# Substitutions in a nanobody against a bacterial response regulator

The starting design was a 114-residue nanobody (VHH) directed at a bacterial response regulator. Structures and binding effects alike come from computation, and none was measured.

Target sequence: MPKNIMIIDDEEDIRTYLMAVLEDNGFQTCTPAPEENVMDALQREQPDLVLLDIMMPQRSGISIFRDLRNTAEIEHVPVALISGIEKATGFFDGEIMPLLEGTDLTPPDGFIEKPIRIGQLLAVVEKILETKGEKGEFSD

Starting design: QVQLVESGGGLVQAGGSLRLSCAASGSISLSPFAGWYRQAPGKQRELVAAIWDLGIRAYADSVKGRFTLSRDNAKNTVYLQMNSLKPEDTAVYYCNVNTRGQYWGQGTQVTVSS

Computed backbone of the complex, before any changes:
């Protein structure tokens, strides 16, 4: 069965682009319905991977990540974070490490930097799905 | 089967160095995430160094500039080079790999004496 990838990003152009690229490469895609609670969409769709934009102007992607990792039914779902064009160590040390520090949250499974390049996108997606794929998951 | 084996801990004077190793069994991938956590007595476990695919590395503020995480895929091993050690670095250090499942080492004690 094709792997189902949920895209959580407020920018319609980005969602459309990612859906087209991923579907052309043999994946299914989904996205939360307009105004839908993201956690409800995750429970409904049960995706194999989440691409989560952390730089959304109306919502905190970091908060969504935290909620995902704190919800037992979906905490295991692989997540790749999409971040802005800045890849300076300040972002990872300043945002990601404090999120994880002092918690038991499972870390993000990967990162995709904007502007999103097809080659990097597919490499990250394929690697996560291959690594976190079916055979290593017996706890579910 | 033993999945992750940590080594390299011990007693060292402040200012000294230690190198921790975490060897994963050949069936366990170090991708997409490997990290070092530590837990001091009476404190919660904290992430001190992390490495993701594509060379992304991150460090807690308390160790930045002093600790360096590296990965050797040929040896299926993650390393933590700890320099300029301080008494507050005293803790049990745990290796964590999040791959097809989450794997933890048994922990290795690091004690930094003043």
């Amino acid at each position: 069965m094709p792997k189902n990838i949920m895209i959580i990003d407020d920018e319609e152009d980005i969602r459309t682009y990612l859906m087209a690229v991923l579907e052309d490469n043999g994946f299914q895609t989904c996205t939360p319905a307009p105004e839908e609670n993201v956690m409800d969409a995750l429970q409904r769709e049960q995706p194999d991977l989440v691409l989560l934009d952390i730089m959304m102007p109306q919502r905190s992607g970091i908060s969504i990540f935290r909620d995902l990792r704190n919800t037992a039914e979906i905490e295991h779902v692989p997540v790749a974070l999409i971040s802005g064009i800045e890849k300076a160590t300040g972002f990872f040390d300043g945002e990601i490490m404090p999120l994880l520090e002092g918690t038991d949250l499972t870390p993000p499974d990967g990162f995709i930097e904007k502007p999103i390049r097809i080659g990097q996108l597919l490499a990250v997606v394929e690697k996560i799905l291959e690594t976190k794929g079916e055979k290593g998951e017996f706890s579910d | 089967q033993v999945q992750l084996v940590e080594s390299g801990g011990g007693l060292v004077q402040a200012g000294g160095s230690l190198r921790l190793s975490c060897a994963a069994s050949g069936s366990i991938s170090l991708s997409p995430f490997a990290g070092w956590y530590r837990q001091a007595p009476g404190k919660q476990r904290e992430l001190v160094a992390a490495i993701w695919d594509l060379g992304i590395r991150a460090y807690a503020d308390s160790v930045k500039g002093r600790f360096t995480l590296s990965r050797d895929n040929a040896k299926n091993t993650v390393y933590l080079q700890m320099n300029s050690l301080k008494p507050e670095d005293t803790a049990v250090y745990y290796c964590n790999v999040n791959t097809r499942g989450q794997y933890w080492g048994q922990g290795t004690q690091v004690t930094v004496s003043s």

Numbering is sequential along each chain, not by an antibody scheme. The binder's CDR2 residues W52, I56 and A58, with framework L47, covered a hydrophobic patch formed by target F92, I96, M97, L100 and F111. In CDR1, P32 lay against target D109, T131 and K132, and F33 against P107. CDR3 hydrogen-bonded to target T106 and K132, while framework K64 formed a salt bridge with target D93.

Each step altered the best design so far, called the template.

## 1. F33N, D53Q, G101R, Q102N

With F33N, D53Q, G101R and Q102N, the binder was predicted to bind far less tightly. The variant could not be placed reliably on the target. In the template, F33 had rested on target P107, Q102 had hydrogen-bonded to T106, D53 had grazed K127, and G101 had no lasting partner. No single substitution could be blamed, and none was kept.

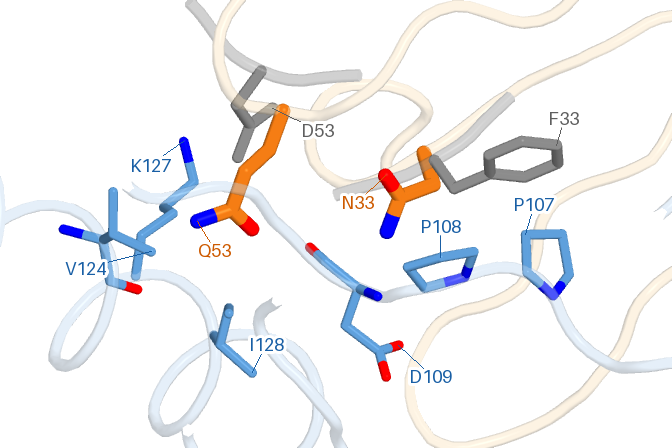
F33N and D53Q laid onto the earlier pose near target P107 and K127, with old side chains gray, new ones orange and target residues blue. The close-ups each come from a single predicted structure, whose polar contacts are dashed; a bond that most other predictions lack is treated as absent in the text.

## 2. L54T

Against the target, L54T made for a much worse predicted binder. No reliable pose emerged, and the leucine stayed. This CDR2 residue had only brushed target V124, too little contact to explain so large a loss.

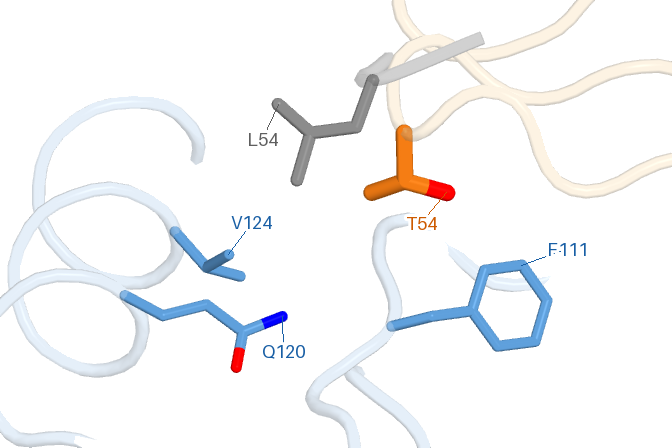
L54T beside target F111, Q120 and V124.

## 3. P32L

P32L improved predicted affinity and entered the template. Proline had touched target D109, T131 and K132, whereas leucine lay along the helix at K127, I128 and T131. Its longer hydrophobic side chain probably suited I128 and the aliphatic stem of K127. Binder D53 also gained a salt bridge with K127, and binder E46 no longer sat near the like-charged target E101.

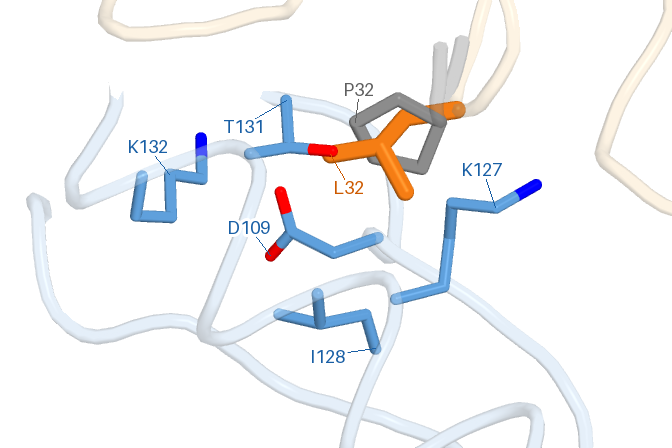
P32L among target D109, K127, I128, T131 and K132.

## 4. T99G

With T99G, the binder appeared in the prediction to bind about as tightly. Both residues hydrogen-bonded to target K132 through their own backbone, which suggested that this CDR3 side chain was dispensable. Binder E46 drifted back toward target E101. The template was unchanged.

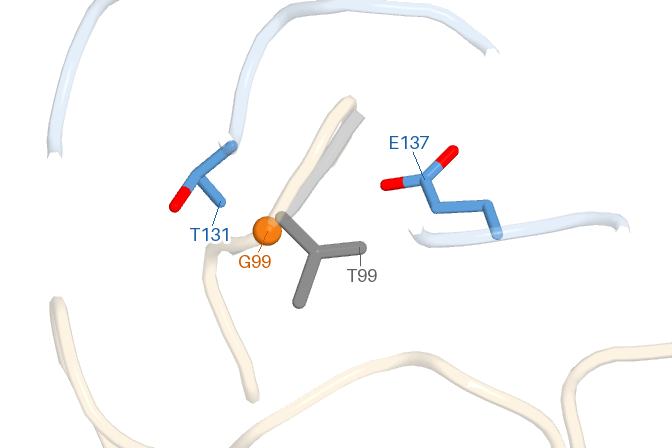
T99G near target T131 and E137.

## 5. F33D, D53S

F33D and D53S together made for a far worse predicted binder, and the pair was dropped. The pose became uncertain. Aspartate is a poor substitute for an aromatic ring against target P107, and serine cannot form a salt bridge with K127, so either could have been responsible.

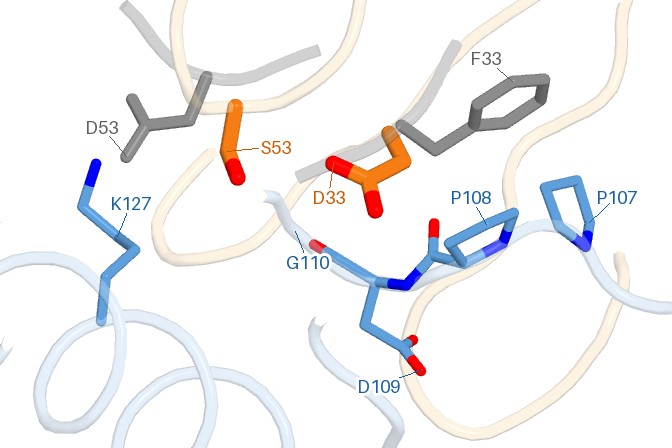
F33D and D53S laid onto the earlier pose near target P107, D109 and K127.

## 6. Q102R

Q102R raised predicted affinity and was carried forward. In CDR3, glutamine had touched and hydrogen-bonded to target T106. Arginine instead formed a salt bridge with target D104 and hydrogen bonds to the backbone of D104 and L105. A long, positive hydrogen-bond donor seemed well matched to this acidic loop and its carbonyls.

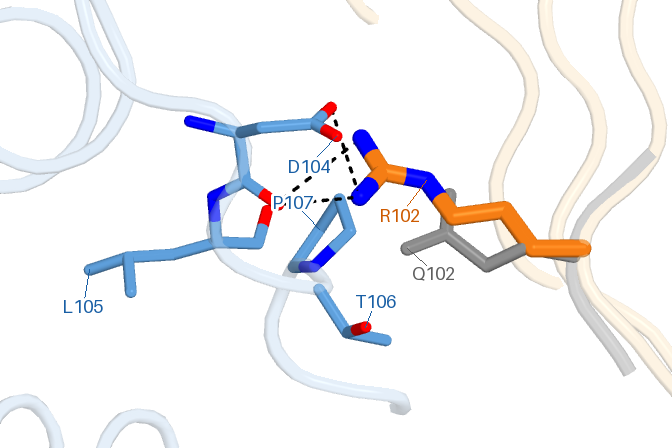
Q102R beside the target loop from D104 to P107.

## 7. R102N

With R102N, the binder was expected to bind less tightly, so arginine stayed. Short, neutral asparagine lost the bonds to target D104 and L105 and only skimmed T106. A new contact between binder R100 and target E134 apparently did not compensate.

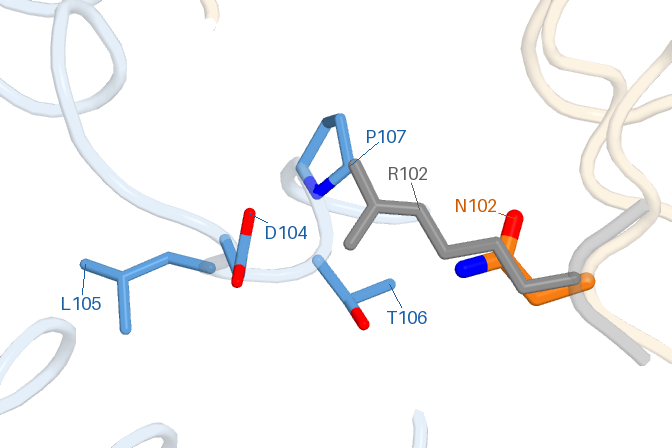
R102N beside target D104, L105, T106 and P107.

## 8. D53T

D53T made for a worse binder in the prediction and was discarded. The salt bridge with target K127 dwindled to a faint touch, and binder Y59 lost its backbone hydrogen bond to target D93. Binder S31 picked up a hydrogen bond to K127, and L54 and R102 gained packing, but these seemed a poor exchange for the charge pair.

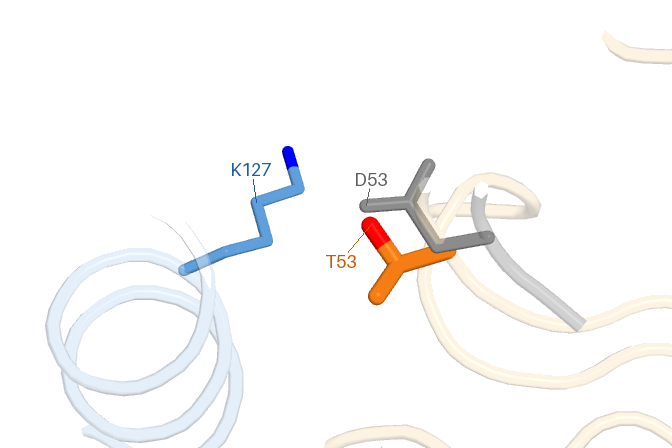
D53T facing target K127.

## 9. S27D, G101Y

S27D with G101Y left computed affinity about as it was, and neither was adopted here. These CDR1 and CDR3 positions had no persistent target contact before or after, which probably explained the tolerance.

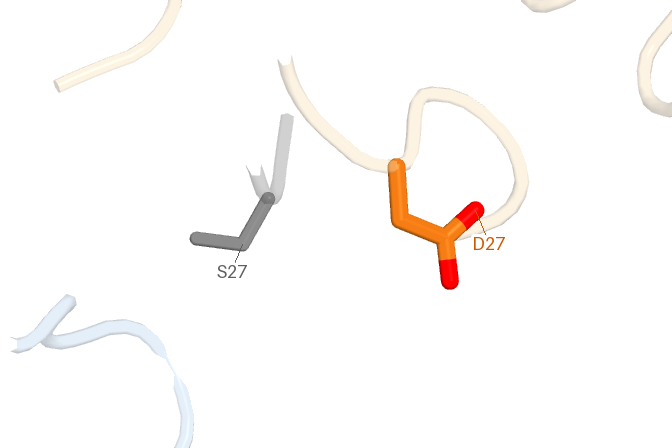
S27D with the old binder laid onto the new pose and no target residue close enough to draw.

## 10. Y59N

With Y59N, predicted binding was about as tight as before, and the template stood. Asparagine kept this CDR2 position's backbone hydrogen bond to target D93, so the tyrosine ring seemed to add little. Binder K64 stopped packing against D93, at no evident cost.

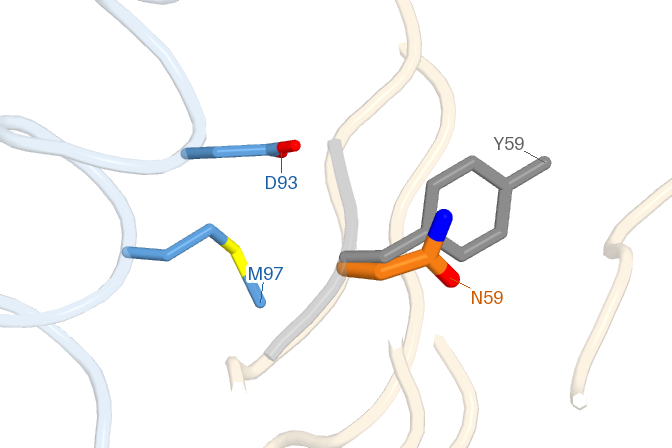
Y59N near target D93 and M97.

## 11. R102M

R102M made for a poorer predicted binder and was not kept. Methionine lay against target T106 but gave up the bonds to D104 and L105, while binder R100 again met target E134. Length alone was apparently insufficient without arginine's charge and hydrogen-bond donors.

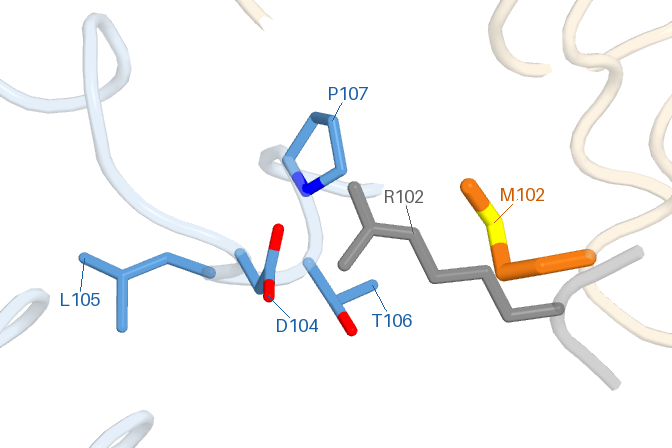
R102M beside target D104, L105, T106 and P107.

## 12. L30N, S31A, T99G, G101Y

L30N, S31A, T99G and G101Y together improved modelled affinity, and all entered the template. Position 30, previously unengaged, gained a backbone hydrogen bond to target T131. S31 had grazed target K127 and T131, whereas A31 set its methyl group against F138. G99 kept the backbone bond to target K132, Y101 remained free, and R102 added packing on T106. The earlier neutral results involving T99G and G101Y pointed toward the CDR1 pair, though no variant isolated it.

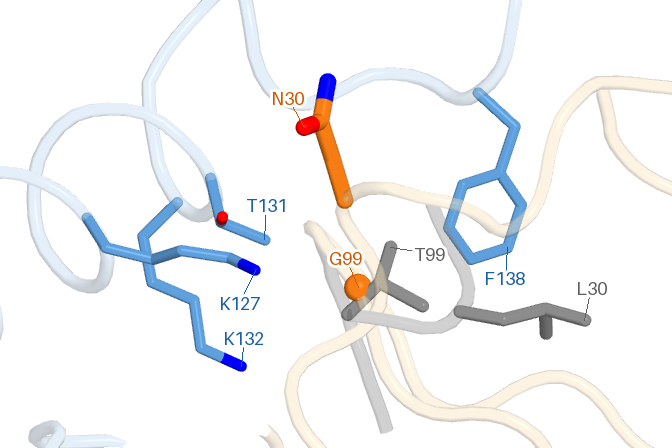
T99G and L30N near target K127, T131, K132 and F138.

## 13. N30S, R57T

With N30S and R57T, the binder was computed to bind about as tightly, and the template was retained. Serine preserved the backbone hydrogen bond to target T131, and threonine, like arginine, sat at the fringe of target F92 and D93. Neither side chain seemed to be doing much.

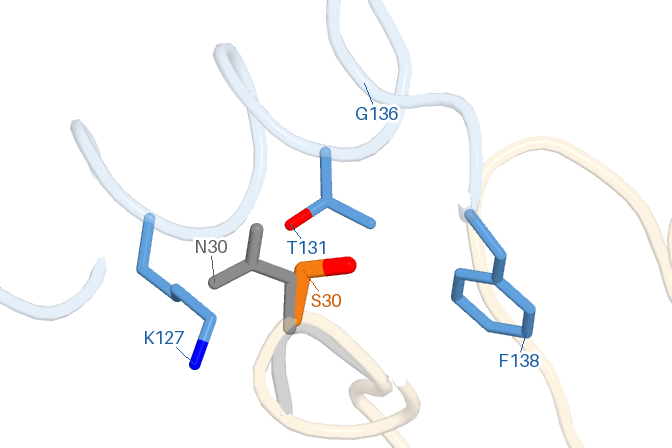
N30S near target K127, T131, G136 and F138.

## 14. G26R, L32E, F33W, R102H

G26R, L32E, F33W and R102H made for a far worse predicted binder and were set aside. No dependable pose was found. G26 had been free, but L32E put a negative charge by target I128 and D109, F33W enlarged the ring on P107, and R102H removed the arginine paired with D104. Their effects could not be separated.

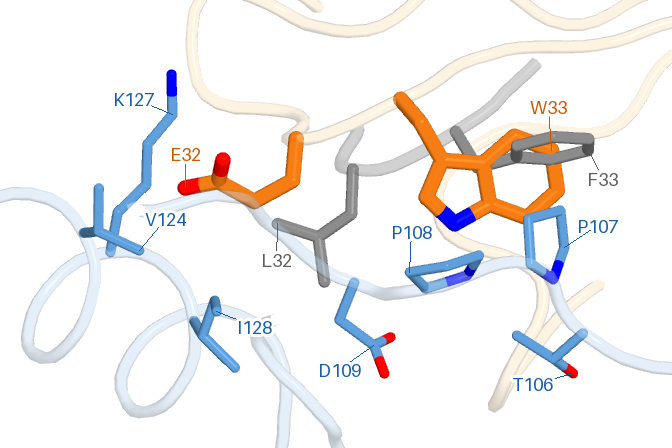
L32E and F33W near target P107, D109, K127 and I128.

## 15. W52M

W52M sharply weakened predicted affinity, so tryptophan stayed. It had spanned target I96, L100, P107 and F111 and hydrogen-bonded to the backbone of P108, while methionine reached only F92. The binder seemed to shift: framework Y37 and R45 met target D104, but R102 lost its salt bridge there, and Y59 and K64 lost contacts with D93. The patch probably needed the broad indole ring and its NH donor.

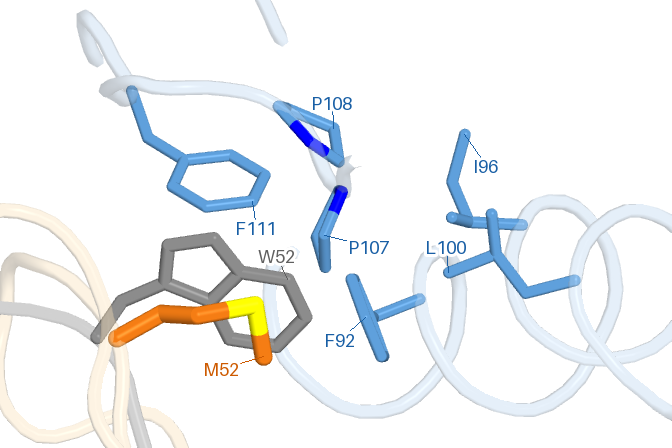
W52M among target F92, I96, L100, P107, P108 and F111.

## 16. I56T, R100S

With I56T and R100S, the binder was predicted to bind much less tightly, and both were dropped. Threonine still touched target F92, but serine lost arginine's packing along K132, G133 and E134. Binder A31 and V97 also left target F138, and W52 left L100, although L32 gained K132. Shortening position 100 may have loosened that side of the interface, but a more polar position 56 could also have contributed.

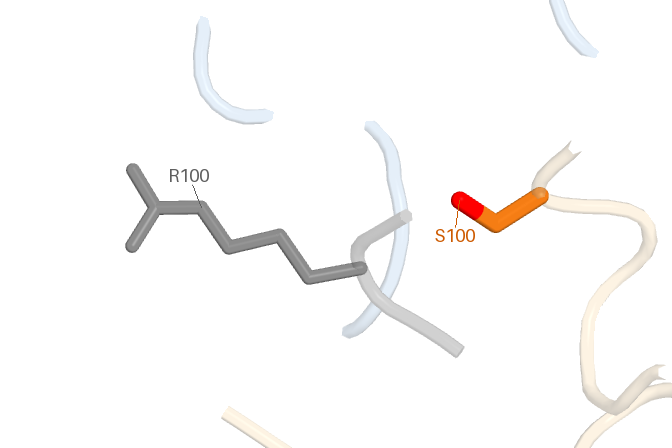
R100S with the old binder laid onto the new pose and no target residue close enough to draw.

## 17. G26H, Y59R

G26H and Y59R made for a better predicted binder and were adopted. Where glycine had no steady partner, histidine lay against target F138, S139 and D140. R59 kept the backbone bond to target D93 and added a salt bridge with it, plus packing on F91. Framework Y37, E46 and L47 engaged the target loop from G102 to D104. These gains apparently outweighed the loss of the binder's N30 bond to T131, A58 contact with F92 and R102 salt bridge with D104. Neither substitution was tested alone.

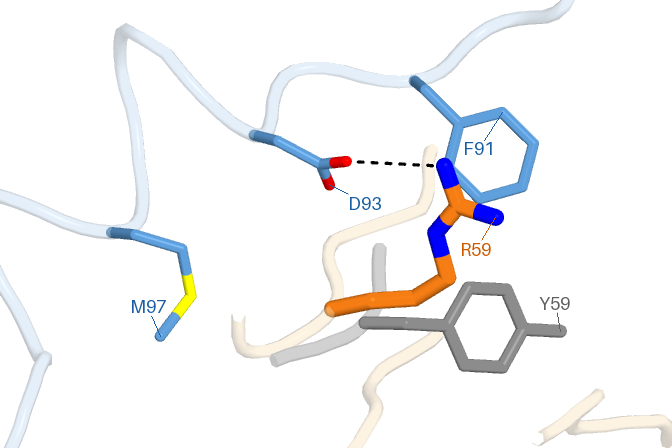
Y59R near target F91, D93 and M97.

## The final design and the target's preferences

The best design carried G26H, L30N, S31A, P32L, Y59R, T99G, G101Y and Q102R. It was predicted to bind far better than the start, with a confidently modelled interface.

Final design: QVQLVESGGGLVQAGGSLRLSCAASHSISNALFAGWYRQAPGKQRELVAAIWDLGIRARADSVKGRFTLSRDNAKNTVYLQMNSLKPEDTAVYYCNVNGRYRYWGQGTQVTVSS

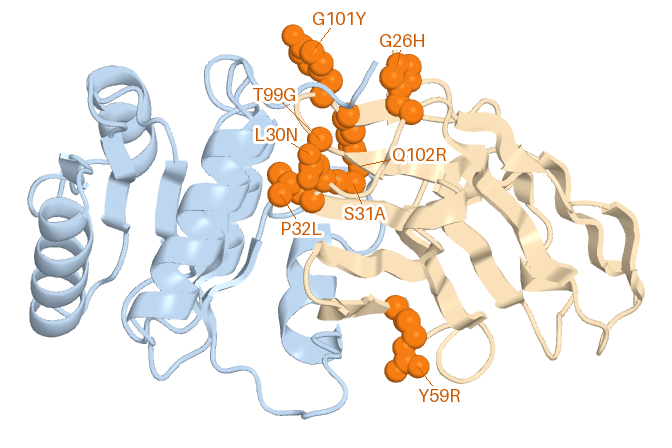
The final complex, with the target pale blue, the binder pale orange and side chains that differ from the start as orange spheres.

The predictions favored tryptophan at binder position 52 on the target's hydrophobic patch, flanked by L47, I56 and A58, and leucine at 32 against the helix bearing I128. Around this core they favored complementary polar groups: aspartate at 53 for target K127, and arginine at 102 for the acidic D104 loop, where it ended up bonding to the backbone while binder R45 supplied the salt bridge. With support only from combined substitutions, they also favored arginine at 59 for target D93, and histidine at 26 and alanine at 31 against F138.

Binder positions 27, 30, 57, 99 and 101 appeared tolerant. The predictions argued against methionine at 52, removing the charge at 53 or 102, and threonine at 54, despite that position's slight contact. F33, I56 and R100 seemed safest left alone, since every variant that changed them fared far worse, though always alongside other substitutions.